# Minibinder variants against the C2 domain of mouse PI3K-C2γ

The binder covered a stretch of β-strands and neighbouring loops on the C2 PI3K-type domain of mouse phosphatidylinositol 3-kinase C2 domain-containing subunit gamma. This surface offered an exposed strand edge, small polar side chains and aromatic loop residues. All structures and effects on binding described here were computed, not measured in a laboratory.

Target sequence: LQSHLSFTVCSLHNVPETWAHSYKAFSFSCWLTYAGKKLCQVKSCRPLPVTKSFSLLVNWNEIINFPLEIKSLPRESMLVIKLFGIDSATHSTNLLAWTCLPLFPRQESVLGSRLFSVTLQSEPPIEMIAPGVWDGSQPSPLTLQIDFP

Starting binder, 92 residues: MKSVKLKLLKTPMLDQDNGNAEVAAYILNIEFEGEKHIMILFESLAVKKFARQLAEIGVEEIIIVPNPDDPENLDDHKKLVERIRKRLKELQ

Predicted complex (target, then binder):
């Protein structure tokens, strides 16, 4: 009867060519926050290499389960996801990109009601796609595909 | 003559640089020469880049495979494929 928060981190899309050369594998960590504090233990995936085809992607299909009931979560809860690369030369783990999403979008649905994709932020920006300017002349953004069943 | 099979899924994309505004994106399941690929397309630039990739590998024909998991967006799938076809033809 109770529903715990669960979702799948499917894939990372539009990985920059420079990252494919610099990093031998990519991983992510994610957690929930409220008022600046983590609500539970961080969840992480196994690192996987980029796959080359029509675009560069990492295909984890990693199911993430948090031991928290959706009903009990504060409505201001945020889902934080951080992307890491493992340096090919040094083997060090570098933070590459991140996103911080409201778990309950303003209107009416928890994120777990549909399949969606989200752009990631990085510093410095990766081949910029200007916010709100998608005129067809700009490169595709670094995008994480998430499935909230 | 080389062809690709495309099965499309229209999905919302959250643009965190614009207050997590939802925009439409397409997941493409691509079959080419017996191999399967996945990519995501957002806009005309991604369409242009994909058409260039198809041209570079000699693709001349695009076959739409209806997606039973996204039947309500079939017309949008066709519109996107026509945009890809136009860009592919421009590269010839």
């Amino acid at each position: 009867l109770q529903s715990h928060l669960s979702f799948t981190v499917c894939s990372l899309h539009n990985v920059p060519e420079t990252w494919a050369h610099s990093y031998k594998a990519f991983s992510f960590s994610c957690w929930l926050t409220y008022a600046g504090k983590k609500l539970c233990q961080v969840k992480s995936c196994r690192p996987l290499p980029v796959t080359k085809s029509f675009s560069l992607l990492v295909n984890w299909n990693e199911i993430i389960n948090f031991p928290l009931e959706i009903k009990s979560l504060p409505r201001e809860s945020m889902l934080v996801i951080k992307l890491f690369g493992i340096d090919s030369a040094t083997h060090s783990t570098n933070l590459l990109a991140w996103t911080c999403l409201p778990l309950f979008p303003r209107q009416e649905s928890v994120l777990g009601s549909r399949l969606f994709s989200v752009t990631l932020q990085s510093e410095p920006p990766i081949e910029m796609i200007a916010p709100g300017v998608w005129d067809g002349s700009q490169p595709s953004p670094l995008t994480l595909q998430i499935d909230f069943p | 003559m080389k062809s690709v099979k495309l099965k499309l899924l229209k999905t919302p994309m959250l643009d965190q640089d614009n207050g997590n505004a939802e925009v439409a994106a397409y997941i493409l399941n691509i079959e080419f020469e017996g191999e399967k690929h996945i990519m995501i397309l957002f806009e005309s630039l991604a369409v242009k880049k994909f058409a260039r990739q198809l041209a570079e590998i000699g693709v001349e024909e695009i076959i739409i495979v209806p997606n039973p998991d996204d039947p309500e967006n079939l017309d949008d799938h066709k519109k996107l494929v026509e945009r890809i076809r136009k860009r592919l033809k421009e590269l010839q």

Each variant was built on, and compared with, the best design so far, called the template.

## Asn20 to Leu, Glu43 to Leu

Binder Asn20 grazed target Pro102, while Glu43, in the binder's first helix, lay against target Trp134. Predicted binding was far weaker, and the binder could not be placed reliably, leaving neither change individually to blame.

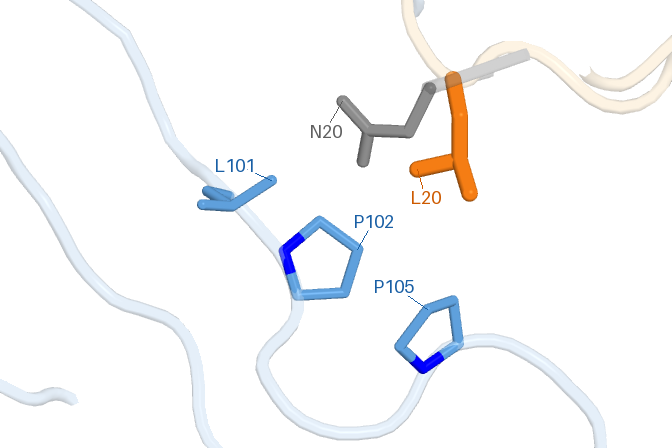
Asn20 to Leu near target Leu101, Pro102 and Pro105, with the old side chain gray, the new one orange and target residues blue. Only one of the repeated predictions is pictured each time, with dashes for its possible hydrogen bonds; a bond that most other predictions lack is treated as absent in the text.

## Ile57 to Arg

Ile57, in the same helix, rested on target Phe54. The change left predicted binding about the same. Arginine kept that contact, probably through its hydrocarbon stem, and hydrogen-bonded to the backbone of target Ser53.

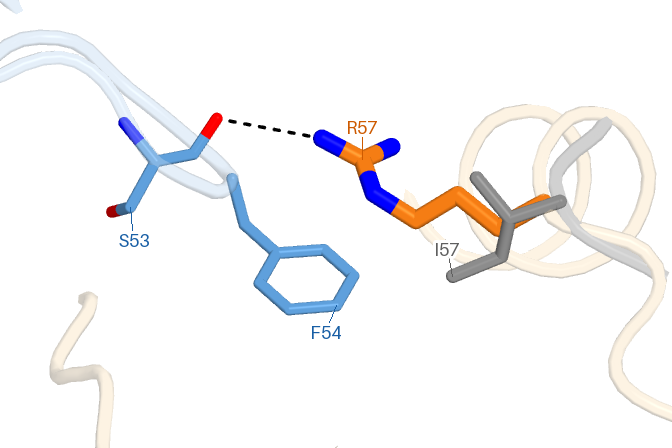
Ile57 to Arg beside target Ser53 and Phe54.

## Gln16 to Ser, Asp17 to Gly, Met39 to Phe, Pro68 to Glu

Binder loop residue Gln16 hydrogen-bonded to target Thr99 and Thr119, and Asp17 to target Gln121. Met39 brushed the target around Phe54; Pro68 had no steady partner. Together the changes were predicted to impair binding. No dependable pose emerged to explain why.

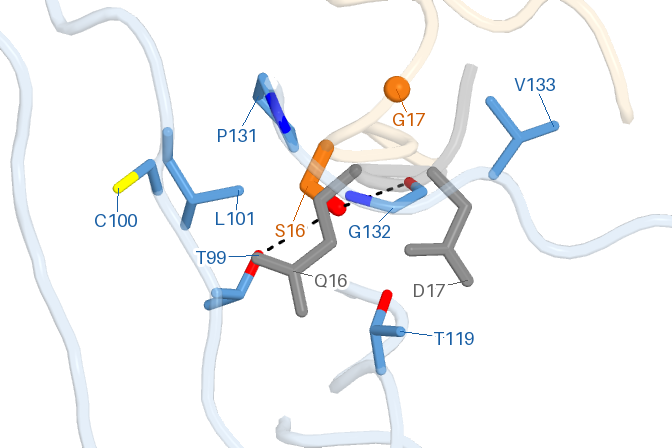
Gln16 to Ser and Asp17 to Gly near target Thr99 and Thr119.

## Asp15 to Asn, Ile38 to Met, Phe42 to Tyr, Phe50 to Arg

Binder Asp15 and Ile38 touched the target only lightly. Phe42 sat on target Pro141 and Thr143, and Phe50 on target Phe54. Predicted binding was weaker. In a shifted pose, Tyr42 gained hydrogen bonds to target Asn14 and Thr143, but Arg50 hardly reached target Phe54. Lost aromatic packing may have outweighed the new bonds.

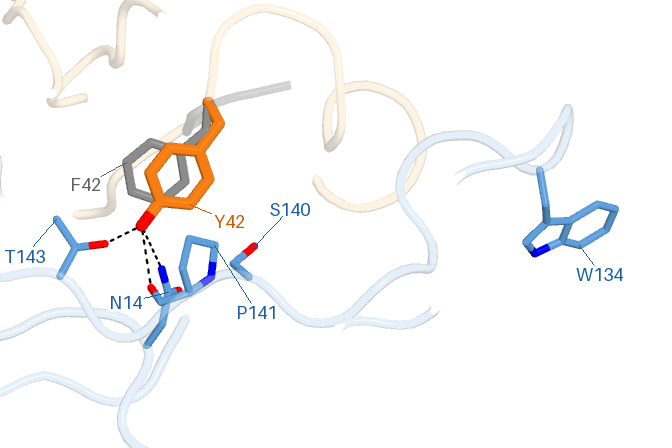
Phe42 to Tyr among target Asn14, Pro141 and Thr143.

## Met13 to Gln

Met13, on the binder's first strand, lay across target Ser117 and Thr119. Predicted binding was probably weaker with glutamine. It hydrogen-bonded to target Ser117, but the binder moved and lost its backbone pairing with that residue, suggesting that the polar side chain disturbed the strand alignment.

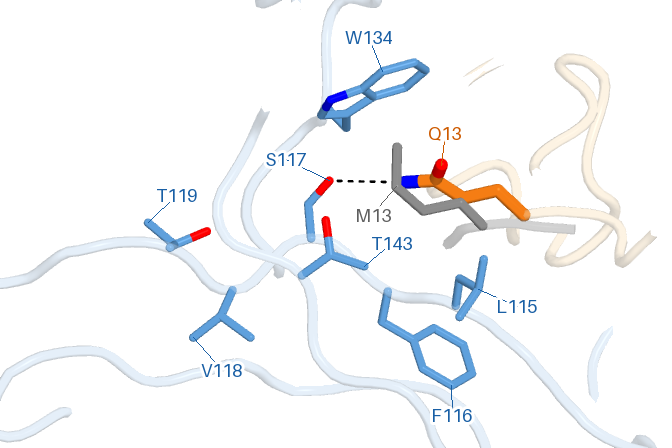
Met13 to Gln near target Leu115, Ser117 and Thr119.

## Leu14 to Ile, Asn20 to Leu

Binder Leu14 contacted target Phe116 and Val118, and Asn20 skimmed target Pro102. Predicted binding was essentially unchanged. Although the pose moved, the similarly hydrophobic Ile14 kept both partners, and the Leu20 backbone bonded to target Arg106. Leu20 was thus tolerated here, casting suspicion on Glu43 to Leu in the first variant.

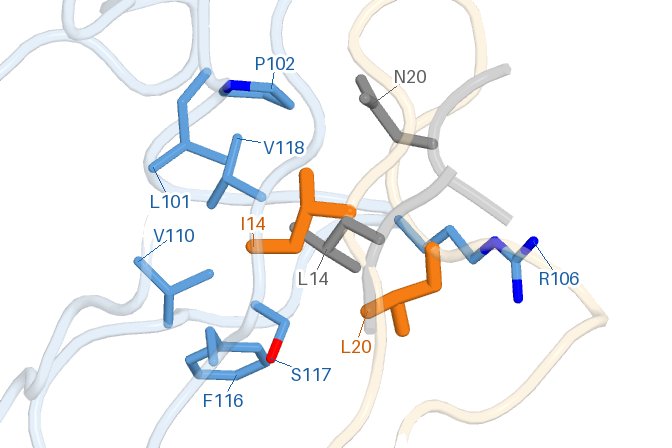
Leu14 to Ile and Asn20 to Leu near target Arg106, Phe116 and Val118.

## Asp17 to Gly

Binder Asp17 hydrogen-bonded to target Gln121. Removing its side chain was predicted to improve binding, and this variant became the template. Gly17 made no steady contact, and the binder shifted, losing a backbone bond to target Thr119. The contacts did not explain the gain; glycine's flexibility may have let the loop settle more favorably.

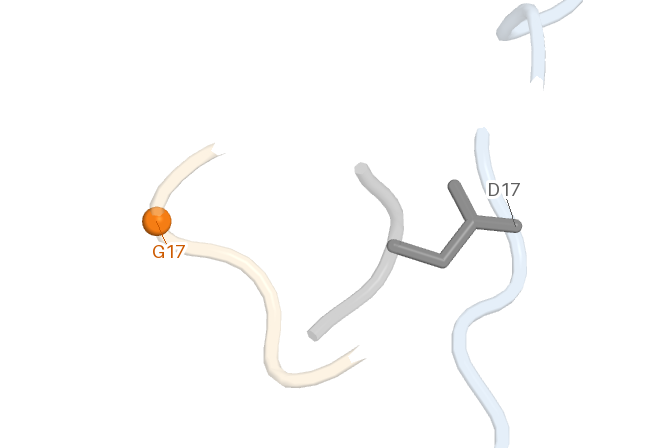
Asp17 to Gly, with the old binder overlaid on the new pose.

## Asp15 to Gln, Asn20 to Met

In the new template, Asp15 formed a salt bridge with target Arg106, while Asn20 lacked a steady partner. This pair made little difference to predicted binding. Gln15 reached target Trp134 and Met20 met target Phe116, perhaps offsetting the lost charge pair.

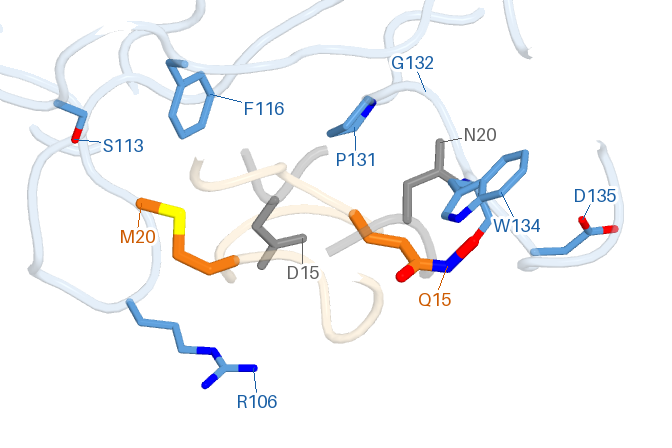
Asp15 to Gln and Asn20 to Met near target Arg106, Phe116 and Trp134.

## Lys48 to Pro, Ile57 to Arg

In the binder's first helix, Lys48 made no lasting contact and Ile57 leaned on target Phe54. The pair was predicted to impair binding. Arg57 held its partner, but the binder moved and Gln16 lost its bond to target Thr99. Proline may have strained the helix in this setting, although Arg57 had been tried alone only on the earlier template.

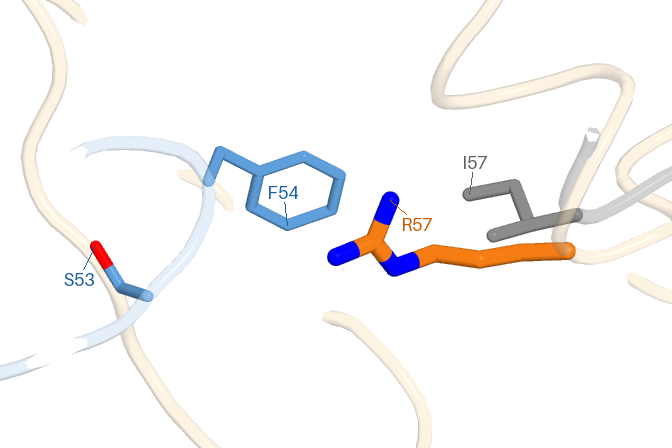
Ile57 to Arg with target Ser53 and Phe54.

## Gln16 to Met

Binder Gln16 hydrogen-bonded to target Thr99 and Thr119. With methionine, predicted binding was weaker. The new side chain lay instead along target Pro131, Gly132 and Val133, packing that apparently could not replace the amide's hydrogen bonds.

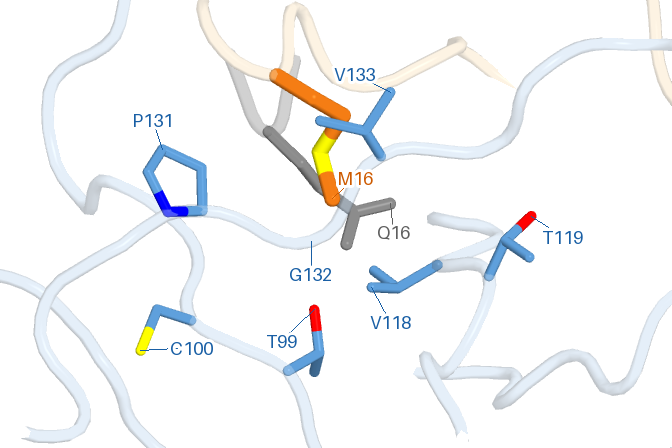
Gln16 to Met near target Thr99, Thr119 and Val133.

## Phe42 to Pro, Lys48 to Pro, Arg52 to Lys, Ile57 to Arg

Phe42, on the binder's third strand, covered target Pro141 and Thr143, and Ile57 touched target Phe54. Lys48 and Arg52 had no steady partners. Predicted binding was stronger, and all four changes entered the template.

Of the new residues, only Arg57 held a steady contact, with target Phe54. The binder repositioned, bringing its Phe32 onto that ring and its Ile40 backbone to target Asn14. Since Pro48 with Arg57 had fared worse on the same template, Pro42, Lys52 or both presumably made the difference, perhaps by permitting this pose.

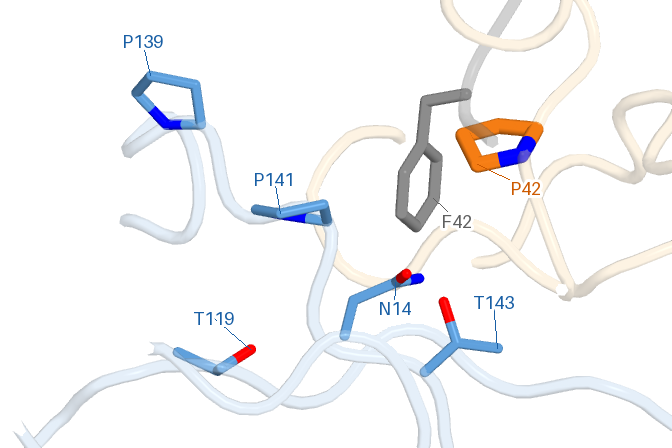
Phe42 to Pro near target Asn14, Pro141 and Thr143.

## Pro12 to Leu, His37 to Trp

Binder Pro12 grazed target Leu115, while His37 bonded to target Ser53 and rested against the adjacent Phe54. These changes were predicted to impair binding severely. No reliable pose remained; tryptophan may have been too bulky, or proline may have been shaping the first strand.

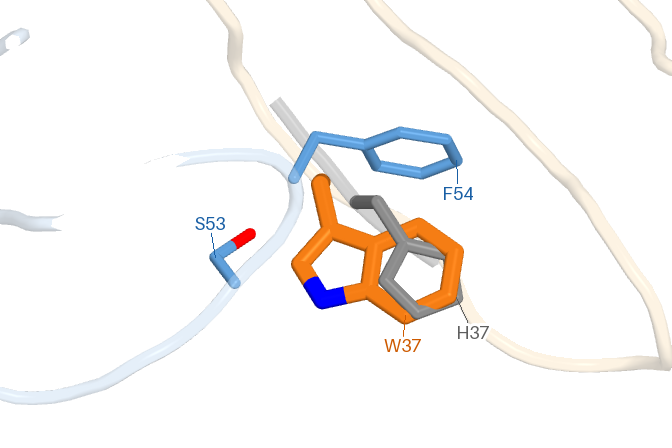
His37 to Trp beside target Ser53 and Phe54, with the old binder overlaid on the new pose.

## Thr11 to Phe, Ile30 to Tyr, Met39 to Ser, Phe50 to Val

Binder Thr11 contacted target Leu115, while binder Ile30, Met39 and Phe50 surrounded target Phe54. Predicted binding was much weaker. Phe11 and Tyr30 kept their partners, but the smaller Ser39 and Val50 largely lost theirs. Thinner packing around the target's ring was a plausible cause, though no change was isolated.

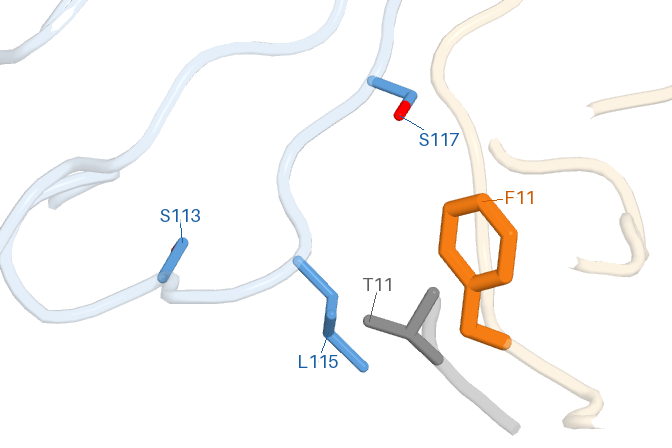
Thr11 to Phe near target Ser113, Leu115 and Ser117.

## Asn18 to Arg, Lys49 to Met

Neither the binder's loop residue Asn18 nor its helix residue Lys49 touched the target steadily. The pair was predicted to improve binding, and both were carried forward. Arg18 only brushed target Trp134, whereas Met49 settled against target Asn14 and Pro141. That uncharged packing made methionine the likelier contributor, but neither was tried alone.

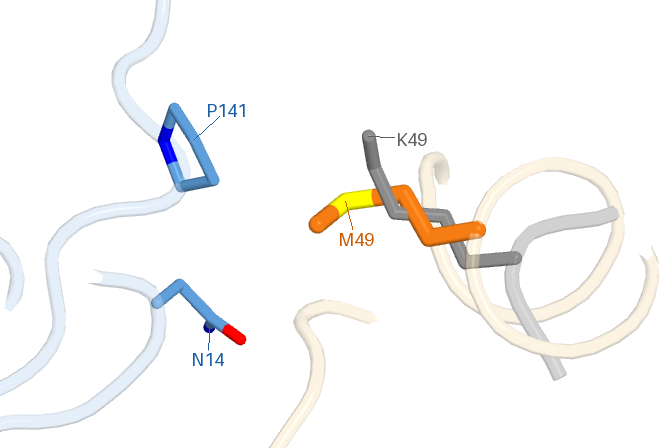
Lys49 to Met beside target Asn14 and Pro141.

## Leu14 to Ile, Met39 to Phe, Pro71 to Leu, Lys79 to Glu

Binder Leu14 now contacted target Pro102 and Phe116, and Met39 touched target Ser55; Pro71 and Lys79 lacked steady contacts. This variant's predicted binding was weaker. Phe39 added target Phe54, but Ile14 lost target Pro102 and exchanged backbone pairing with target Leu115 for Thr119. Isoleucine had been tolerated earlier, so the cause remained unclear.

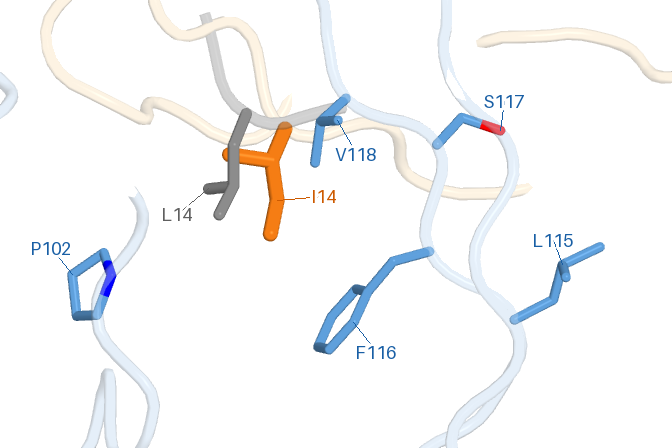
Leu14 to Ile near target Pro102, Leu115 and Phe116.

## Leu14 to Phe, Gln16 to Ala

Binder Leu14 sat against target Pro102 and Phe116, while Gln16's hydrogen-bond partners included target Thr99, Cys100 and Thr119. Predicted binding held roughly level. Phe14 contacted target Pro105 and Phe116, and the Ala16 backbone bonded to target Thr119 and Gln121, possibly compensating for the missing amide.

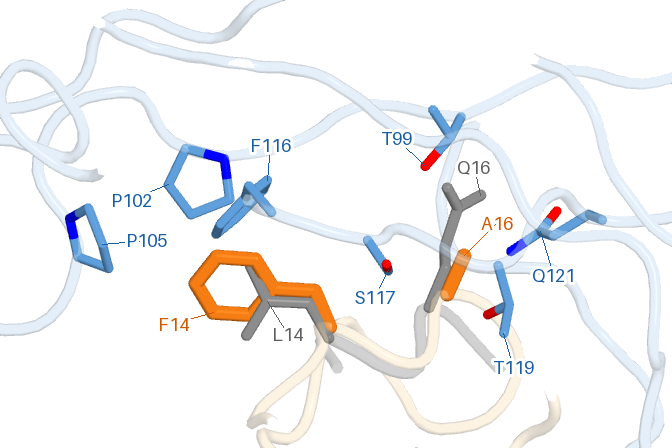
Leu14 to Phe and Gln16 to Ala near target Thr99, Phe116 and Thr119.

## Leu9 to Lys, Asn20 to Phe, Tyr26 to Trp, Arg87 to Lys

Binder Asn20 lightly touched target Met78, Cys100 and Pro102; the other three had no steady contacts. No clear change in binding was predicted. Phe20 spread over a hydrophobic patch including target Leu101, Pro102 and Val118, but binder Met13 left target Leu115 and Phe116, perhaps cancelling any gain.

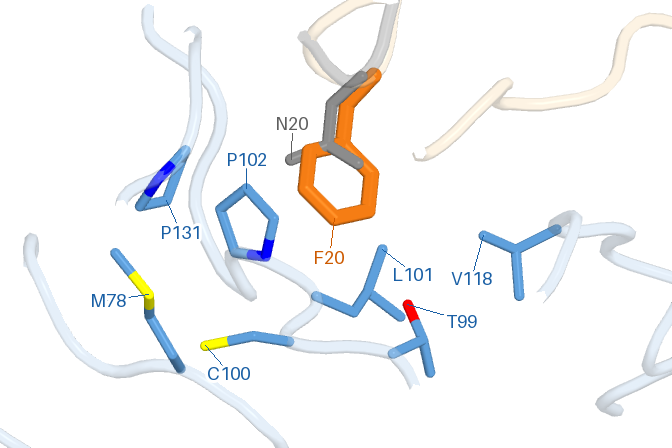
Asn20 to Phe among target Cys100, Leu101, Pro102 and Val118.

## The final design

The best design was the template formed by Asn18 to Arg and Lys49 to Met, which also carried Gly17, Pro42, Pro48, Lys52 and Arg57. Its predicted binding was far stronger than the start's, and its interface was modelled with confidence.

Final sequence: MKSVKLKLLKTPMLDQGRGNAEVAAYILNIEFEGEKHIMILPESLAVPMFAKQLAERGVEEIIIVPNPDDPENLDDHKKLVERIRKRLKELQ

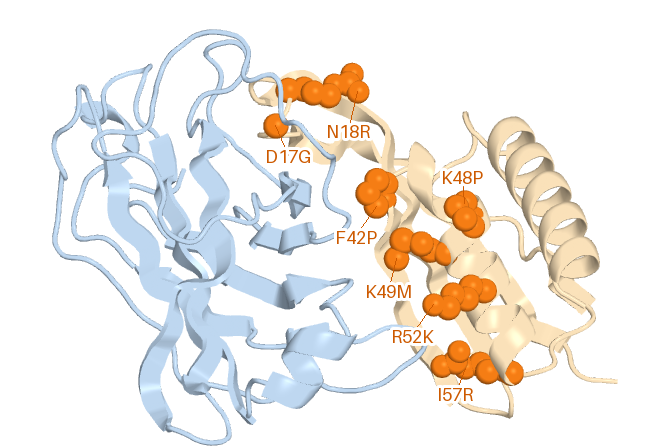
The final complex, with the target pale blue, the binder pale orange and side chains differing from the start as orange spheres.

## What the target wanted

The predictions favored a binder strand paired with the backbone of target Leu115 and Ser117, with methionine at binder position 13 and a hydrophobic side chain at 14 against target Phe116. In the following loop, they favored Gln16 bonding to target Thr99 and Thr119, and glycine at 17. Binder Glu22 supplied a negative charge opposite target Arg106.

The other anchor was target Phe54, enclosed by binder Ile30, Phe32, His37, Phe50, Gln53 and Arg57, which offered rings or hydrocarbon stems. Hydrophobic binder residues also covered target His13 (Ile40) and Pro141 (Leu45 and Met49).

The predictions argued against methionine at binder position 16 and probably glutamine at 13. Grouped changes more tentatively warned against replacing Phe50, shrinking Met39, enlarging His37 or putting leucine at 43. Extra hydrophobic contact at position 20 brought no evident predicted gain.